Target, a fimbrillin family protein from Sphingobacterium: MKTQLLTSIALVALMFSSCSKVDNLKEETSDQVRFTAGMKKATINNGITSSWQTGDQIGIFMLNTGTADVYGGMANKLYVTSDGIAFAPQPGHEIYYPVSDSKVDFIAYYPYRPSITALGDNYEIDLSTQANLAQNDLLWVKVNNGNNGYSKSTAGQVPLEFEHKLSKIAIVPNASTGMDDASLDWANMTVQVTGMNTAADFDLSTGTLSNPSAALAVAPFAKTAGALYEAIVLPATFAAAGDLQISFTVGTDVFVWKAAAGEQFEAGKQYTISLDIEKTGVNLSGITITDWATESRTGIAN

Starting design, a 73-residue minibinder: QEPTFDELLERIDRLLARLEGNPEAQALAKKLYGATFLAMEDGQTVREFAGSFQEFLDKHRGAVPPEFALLMQ

Structure prediction before any mutation:
């Protein structure tokens, strides 16, 4: 309840007489919910920070605490960052706390989809193309203030610590001294990853994936052609040897790496796969697993 | 002052653009890019990587243009 609501009928009259006193407004409580956004990190203390880009859009749902029931029609409200730190609502998308002391929880996700109208709508994942990694980077969070919910009397901003719901791979060819001469045309090399599903359903209410499908060849994003290729992929386990393959095509020559049985991609992890491409085949020189840092659309800019 | 890994990777990427017409140097710069990225992902500091960087320059002496030595400065 706002301070004005604790006052008598005489305060309503005083509010009329007080409206001209705007020079004292500075630390006023607002019913509009304010958010901060960051990444949930398991082991990020190597100096990795969250990075949002100007114009990034998230969708926010406000729920009755402890439920999946949207409060007050506050479904899929569009918030946008202009500075990479704070998110502000588009006009008409403002989220307000309940006028009562009712408690609420929040769900937020990225990338924003205007076609989503209800929390139960399917978020369809399609990873068949990798030209825009940011648009494949599914982020999700549910915040409930330690199961206590939020109300207008809750101090501070609501922290949206997003989780990467998918996995990232980084492919580093010829990172060792294996092939180092002009016999391999690195400028004209193409890369494909095979054996992965590229489609799935995502449940915004629970933050869970289901129904992986569409096993397609994927061309990873050439972050630096000939040196680093990246893709965002579904979490998966590749049970048999060769279920996951990476092929490198240079002219008419094709070089193939076949993963060992039991290779696994976990949500929120980056897998850096170092491969030596040699005249007789492709050899694994290492796999490094790290916590996935936030990557923005313009994080690819030179 | 030593660069960060992100700065070093950016410098190598810019060097690649300047090596147009020198495919041997481009191939070496791409190898250095990959090694730099792997060192970063392994959690090395740039100071720890500097030895490997210098070994790379020494191994490829005569093939790397002088600009490679400037990457770490």
């Amino acid at each position: 309840m706002k301070t004005q609501l604790l006052t008598s009928i005489a305060l309503v009259a005083l509010m009329f007489s007080s409206c001209s006193k705007v020079d004292n407004l500075k630390e006023e409580t607002s019913d509009q919910v304010r958010f901060t956004a960051g990444m949930k990190k398991a082991t990020i203390n190597n100096g990795i920070t969250s990075s949002w880009q100007t114009g990034d859009q998230i969708g926010i749902f406000m729920l009755n605490t402890g439920t999946a029931d949207v409060y007050g029609g506050m479904a899929n409200k569009l918030y946008v960052t202009s500075d990479g730190i704070a998110f502000a609502p588009q006009p008409g998308h403002e989220i307000y706390y309940p006028v009562s002391d009712s408690k609420v929880d929040f769900i937020a996700y990225y990338p924003y989809r205007p076609s989503i109208t209800a929390l139960g709508d399917n978020y369809e994942i399609d990873l068949s193309t990798q030209a825009n990694l940011a648009q494949n980077d599914l982020l999700w969070v549910k915040v409930n203030n330690g199961n206590n919910g939020y109300s207008k009397s809750t101090a501070g901003q609501v922290p949206l610590e997003f989780e990467h719901k998918l996995s990232k791979i980084a492919i580093v060819p010829n990172a060792s001294t294996g092939m180092d001469d002009a016999s391999l045309d690195w400028a004209n090399m193409t890369v494909q990853v095979t054996g992965m599903n590229t489609a799935a359903d995502f449940d915004l209410s629970t933050g869970t994936l289901s129904n992986p499908s569409a096993a397609l060849a994927v061309a990873p994003f050439a972050k630096t052609a000939g040196a680093l290729y990246e893709a965002i992929v579904l979490p998966a386990t590749f049970a048999a040897a060769g279920d996951l393959q990476i092929s490198f095509t240079v002219g008419t020559d094709v070089f193939v790496w076949k993963a060992a049985a039991g290779e696994q991609f976990e949500a929120g992890k980056q897998y850096t796969i170092s491969l030596d491409i040699e005249k007789t085949g492709v050899n694994l020189s290492g796999i490094t697993i790290t916590d996935w840092a936030t990557e923005s659309r313009t994080g690819i800019a030179n | 002052q030593e660069p960060t890994f992100d700065e070093l990777l950016e410098r190598i990427d810019r060097l690649l653009a300047r090596l147009e017409g020198n495919p041997e140097a481009q191939a070496l710069a791409k190898k250095l890019y990959g090694a730099t990225f792997l060192a970063m992902e392994d959690g090395q500091t740039v100071r720890e990587f500097a030895g490997s960087f210098q070994e790379f320059l020494d191994k490829h002496r005569g093939a790397v243009p002088p600009e490679f030595a400037l990457l770490m400065q």

The site consists of target strands and neighboring loops, met by the binder's second helix. Along that helix, Lys30 and Tyr33 lie against the target's Thr224 to Leu228 stretch, Phe37 and Leu38 share target Val172, and Glu41 reaches target Gln270 and Thr290.

All structures and binding outcomes here come from computed predictions, and none is measured. Each step makes one replacement in the parent, the best design so far.

Would valine in place of Tyr33 give a better predicted binder?

Result: No, a far worse one. In the parent, the tyrosine hydrogen-bonds to target Thr224 and rests against Thr224, Ala227 and Leu228. With valine, the binder cannot be placed reliably. A short, branched side chain probably cannot span the surface that the ring covers.

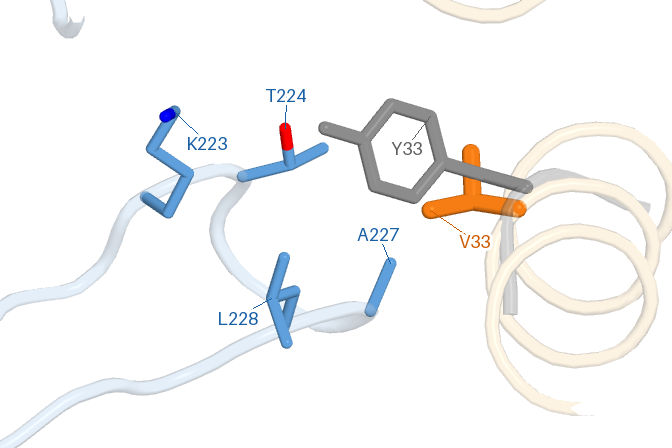
Valine (orange) in place of Tyr33 (gray), overlaid on the parent's pose, with target Thr224, Ala227 and Leu228 among the residues in blue. The close-ups each come from a single predicted structure, whose polar contacts are dashed; the text follows the consensus of the predictions, so the two can differ.

Which way does predicted affinity move with leucine in place of Lys31?

Result: Sharply downward. Lys31 has no consistent target contact in the parent, and the variant's position is uncertain, so the contacts do not explain the loss. Lysine stays.

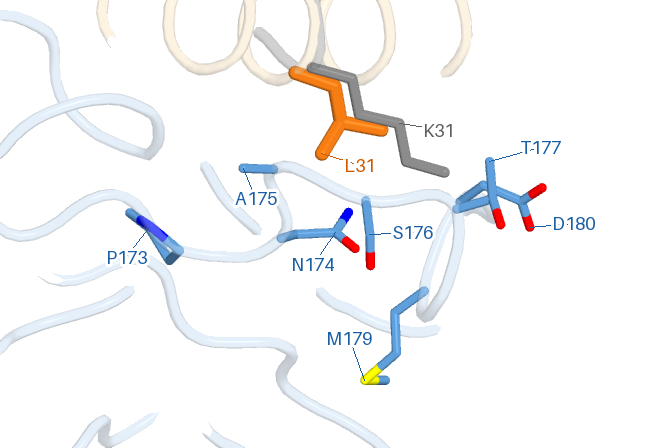
Leucine in place of Lys31, overlaid on the parent's pose, with target Asn174, Ser176, Met179 and Asp180.

Does the variant with tryptophan in place of Lys30 gain or lose affinity?

Result: It loses a great deal of predicted affinity. The lysine lies against target Trp186 and Gly226 and hydrogen-bonds to the backbone of Ala225. The variant has no dependable binding arrangement, perhaps because a rigid, bulky ring cannot reach that backbone as a flexible chain does.

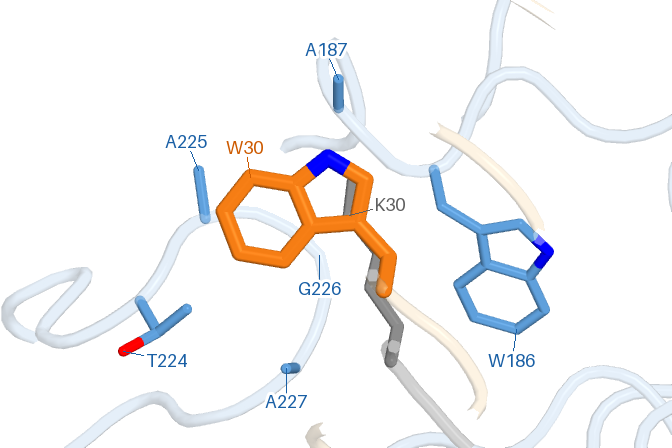
Tryptophan in place of Lys30, with target Trp186, Ala225 and Gly226.

Would lysine in place of Asp13 be expected to improve on the parent?

Result: No, it gives a far worse predicted binder. Asp13, on the first helix, only grazes target Thr224, yet the variant cannot be positioned with confidence. Reversing the charge near target Lys223 may be unfavorable, though so slight a contact does not establish a cause.

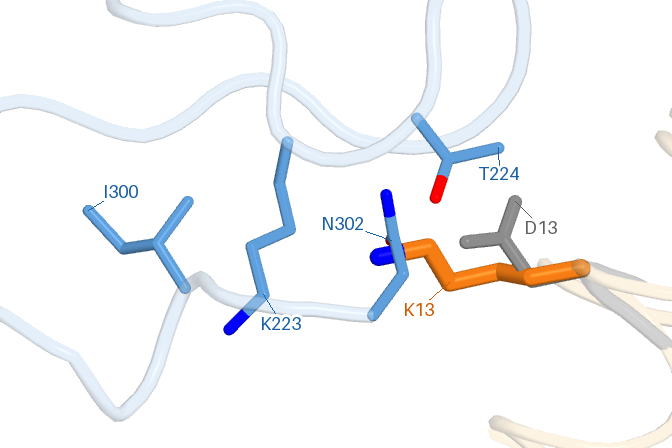
Lysine in place of Asp13, overlaid on the parent's pose, with target Lys223 and Thr224.

In which direction does modelled affinity move with arginine in place of Lys31?

Result: Downward. The parent's lysine has no steady partner to lose, and the variant's placement is unreliable, leaving the cause unclear. Positive charge alone appears insufficient here, and the starting design remains the parent.

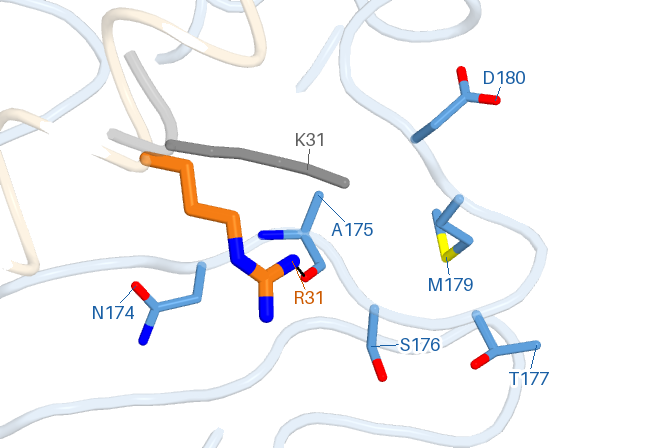
Arginine in place of Lys31, with target Asn174, Ser176, Met179 and Asp180.

Does the variant with glutamine in place of Glu41 gain or lose affinity?

Result: It gains a great deal of predicted affinity and becomes the parent. Glutamate hydrogen-bonds to target Gln270 and Thr290, while glutamine keeps the Gln270 bond and settles against Thr272. The two are similar in size, so the likely benefit is removing a charge that is costly to shield from water among these neutral residues.

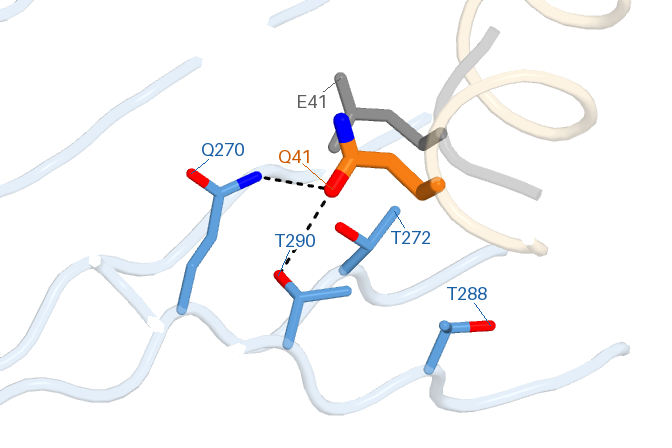
Glutamine in place of Glu41, with target Gln270, Thr272, Thr288 and Thr290.

Would arginine in place of Ala27 give a better predicted binder?

Result: Yes, a better one, and it is carried forward. Alanine has no lasting contact, whereas arginine reaches from the second helix to target Asp181, Ala182 and Trp186, forming a salt bridge with Asp181.

The binder also shifts. Its Lys31 gains a salt bridge to the same aspartate and its Gln44 a backbone hydrogen bond to target Asn46, while its Lys30 leaves target Gly226 and Ala227. The new charge pairing plausibly drives the gain.

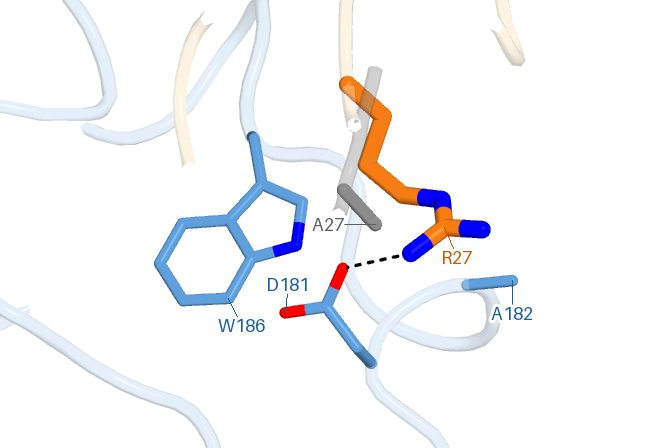
Arginine in place of Ala27, with target Asp181, Ala182 and Trp186.

Which way does predicted affinity move with arginine in place of Lys30?

Result: Upward, making this the new parent. Both side chains hydrogen-bond to the backbone of target Ala225, but lysine rests on Ala225 alone, while arginine meets target Ala187 and Gly226. Its broad, flat tip seems to fill the space between these loops better, although binder Gln44 loses its bond to target Asn46.

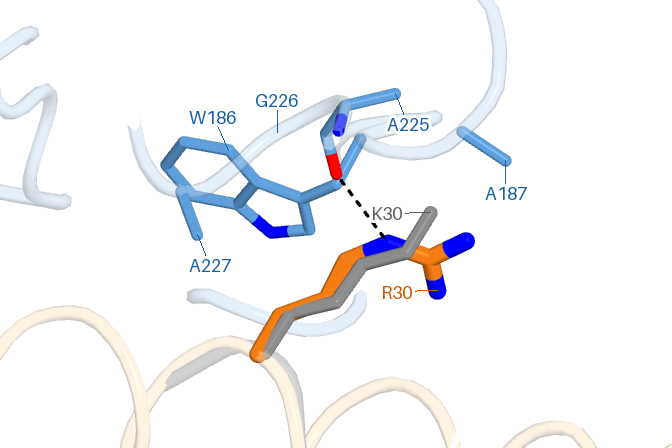
Arginine in place of Lys30, with target Ala187, Ala225 and Gly226.

Does the variant with alanine in place of Gln41 gain or lose affinity?

Result: Neither; predicted affinity is about the same, and glutamine stays. In the current parent, it touches target Ile48 and Thr272 and hydrogen-bonds to Gln270 and Thr290. Alanine touches target Thr272 and Thr288 and makes a backbone hydrogen bond to Asn46. Glutamine's bonds thus look dispensable, supporting the idea that its advantage over glutamate lies in being neutral.

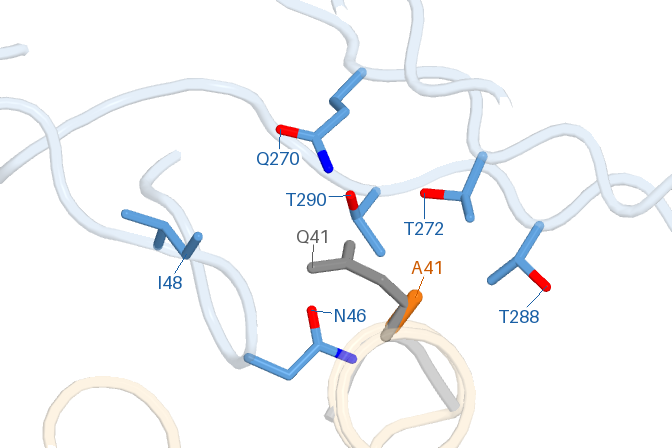
Alanine in place of Gln41, with target Asn46, Gln270, Thr272 and Thr288.

Would threonine in place of Leu38 be expected to improve on the parent?

Result: No, it gives a far worse predicted binder. Leucine sits against target Val172 and Ser274, whereas the smaller, more polar threonine only brushes Thr272 and Ser274. The binder shifts, its Asp13 losing a hydrogen bond to target Thr224 and its Arg27 losing contact with target Ala182 and Trp186. Leucine's nonpolar bulk probably helps seat the whole helix.

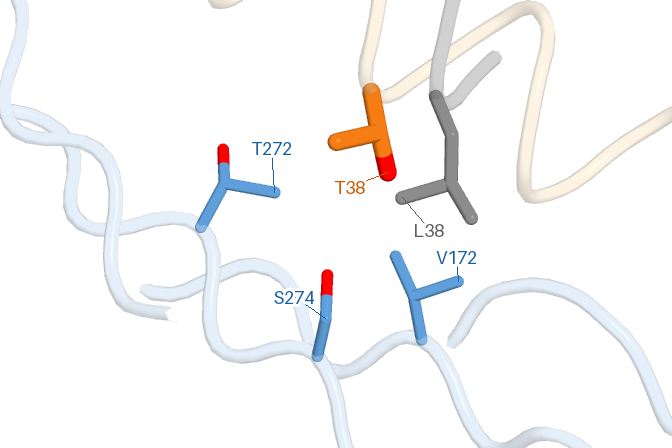
Threonine in place of Leu38, with target Val172, Thr272 and Ser274.

Where does modelled affinity go with alanine in place of Asp6?

Result: Essentially nowhere, so the parent is kept. Asp6, on the first helix, just skims target Thr49, and alanine has no regular partner. This peripheral position seems to contribute little.

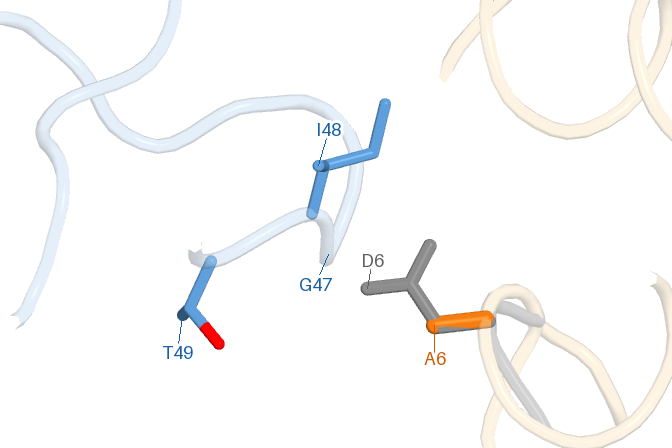
Alanine in place of Asp6, with target Gly47, Ile48 and Thr49.

Does the variant with glutamate in place of Phe37 gain or lose affinity?

Result: It loses heavily in predicted affinity. The phenylalanine covers target Ala170, Val172, Leu228 and Thr272, a largely nonpolar patch on the strands. With glutamate, no convincing complex emerges, presumably because the ring is gone and a charge faces a surface that cannot compensate for it.

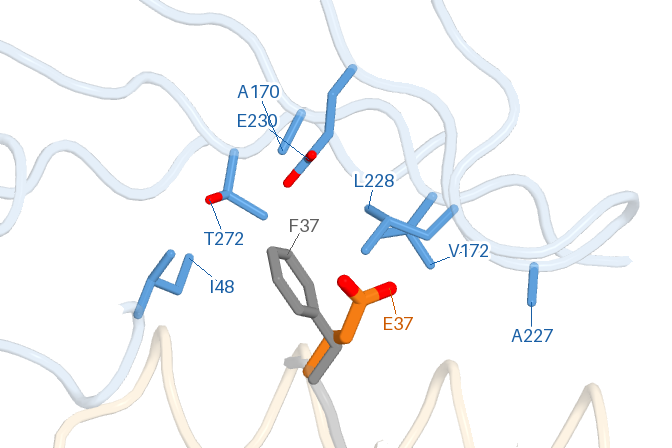
Glutamate in place of Phe37, overlaid on the parent's pose, with target Ala170, Val172, Leu228 and Thr272.

Would methionine in place of Tyr33 give a better predicted binder?

Result: No, a far worse one. Of the tyrosine's contacts with target Thr224, Ala227 and Leu228, methionine keeps only the first. The binder moves, its Arg30 losing target Ala187 and the bond to Ala225, and its Lys31 no longer pressing against target Asp181. Together with valine, this suggests that a nonpolar chain cannot substitute for the flat ring.

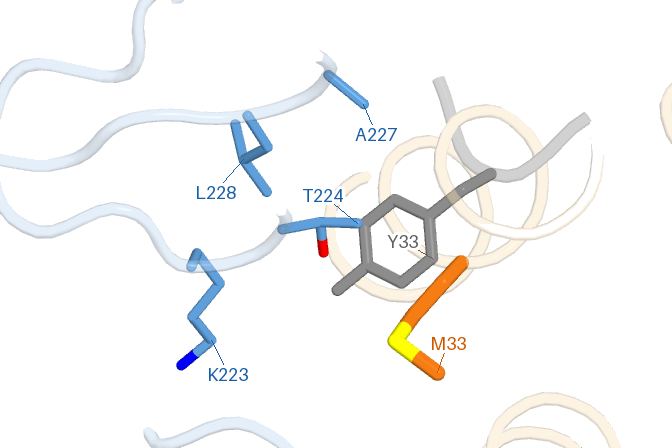
Methionine in place of Tyr33, with target Thr224, Ala227 and Leu228.

Which way does predicted affinity move with asparagine in place of Asp13?

Result: It stays about level, and aspartate is retained. Both residues hydrogen-bond to target Thr224, though in the variant binder Arg30 loses touch with target Gly226. The negative charge appears unnecessary, so the trouble with lysine may lie in its length or positive charge.

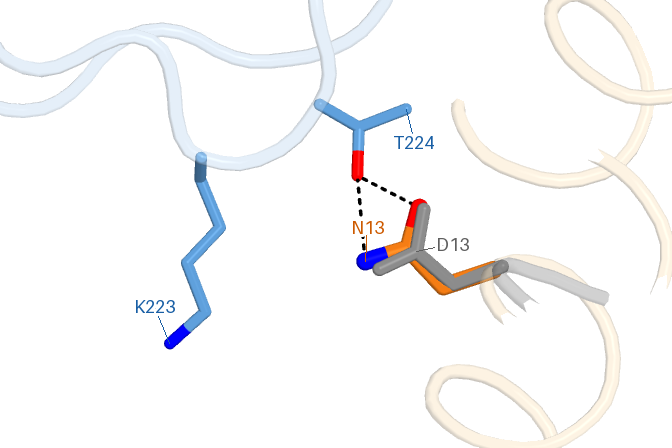
Asparagine in place of Asp13, with target Lys223 and Thr224.

Does the variant with serine in place of Gln41 gain or lose affinity?

Result: Neither; predicted affinity hardly changes, and the parent stands. Serine trades glutamine's bonds to target Gln270 and Thr290 for one to Thr272, and lies against Thr272 and Thr288. Again, a small neutral residue seems to serve about as well.

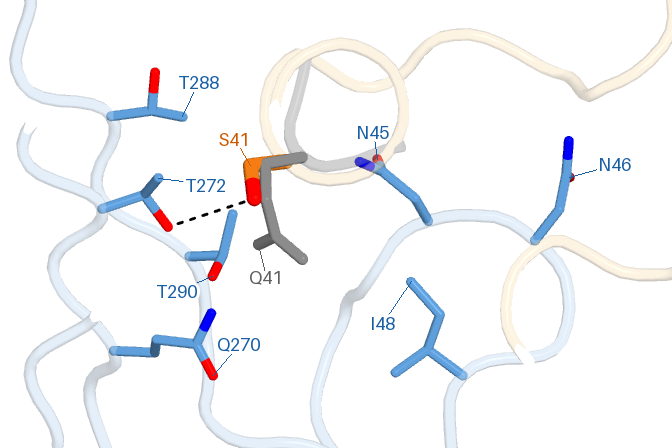
Serine in place of Gln41, with target Gln270, Thr272, Thr288 and Thr290.

Would alanine in place of Phe37 be expected to improve on the parent?

Result: No, it gives a far worse predicted binder, with no trustworthy placement. A methyl group is unlikely to cover target Ala170, Val172, Leu228 and Thr272 as the ring does. Since alanine adds no charge, losing the ring appears sufficient to do the damage.

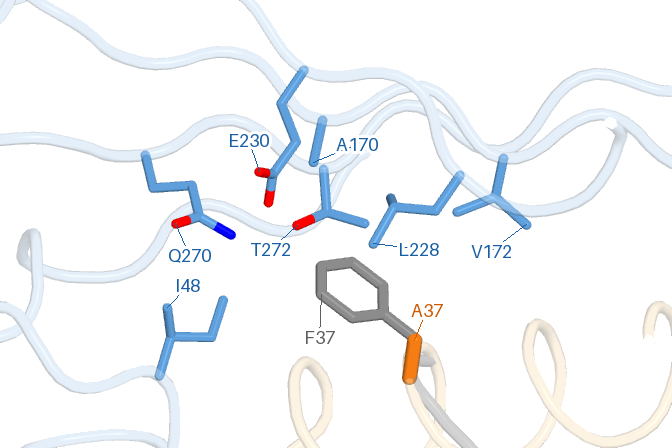
Alanine in place of Phe37, overlaid on the parent's pose, with target Ala170, Val172, Leu228 and Thr272.

The best design overall: QEPTFDELLERIDRLLARLEGNPEAQRLARKLYGATFLAMQDGQTVREFAGSFQEFLDKHRGAVPPEFALLMQ

It carries arginine in place of Ala27, arginine in place of Lys30 and glutamine in place of Glu41. Its interface is confidently modelled, and it is predicted to bind far better than the starting design.

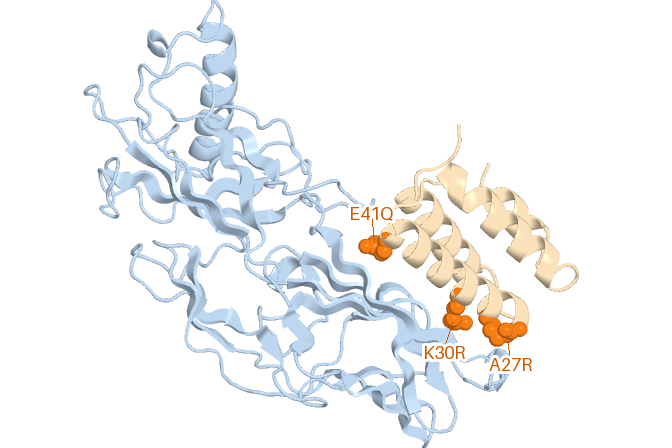
The whole final complex, with the target pale blue, the binder pale orange and the replaced side chains, Arg27, Arg30 and Gln41, as orange spheres.

For this target, the predictions favor a helix with three large side chains at its center: Tyr33 against target Thr224, Ala227 and Leu228, Phe37 over the nonpolar strand patch, and Leu38 against target Val172 and Ser274. Beside them, they favor Arg27 and Lys31 pairing with target Asp181, and Arg30 reaching the backbone of target Ala225. Binder position 41 does best uncharged, with glutamine, alanine and serine about equal, while position 13 accepts aspartate or asparagine as a partner for target Thr224.

On the binder, the predictions argue against removing the rings at 33 and 37, and against threonine at 38, tryptophan at 30, glutamate at 41 and lysine at 13. They also disfavor leucine and arginine at 31, though both are tested only in the starting design.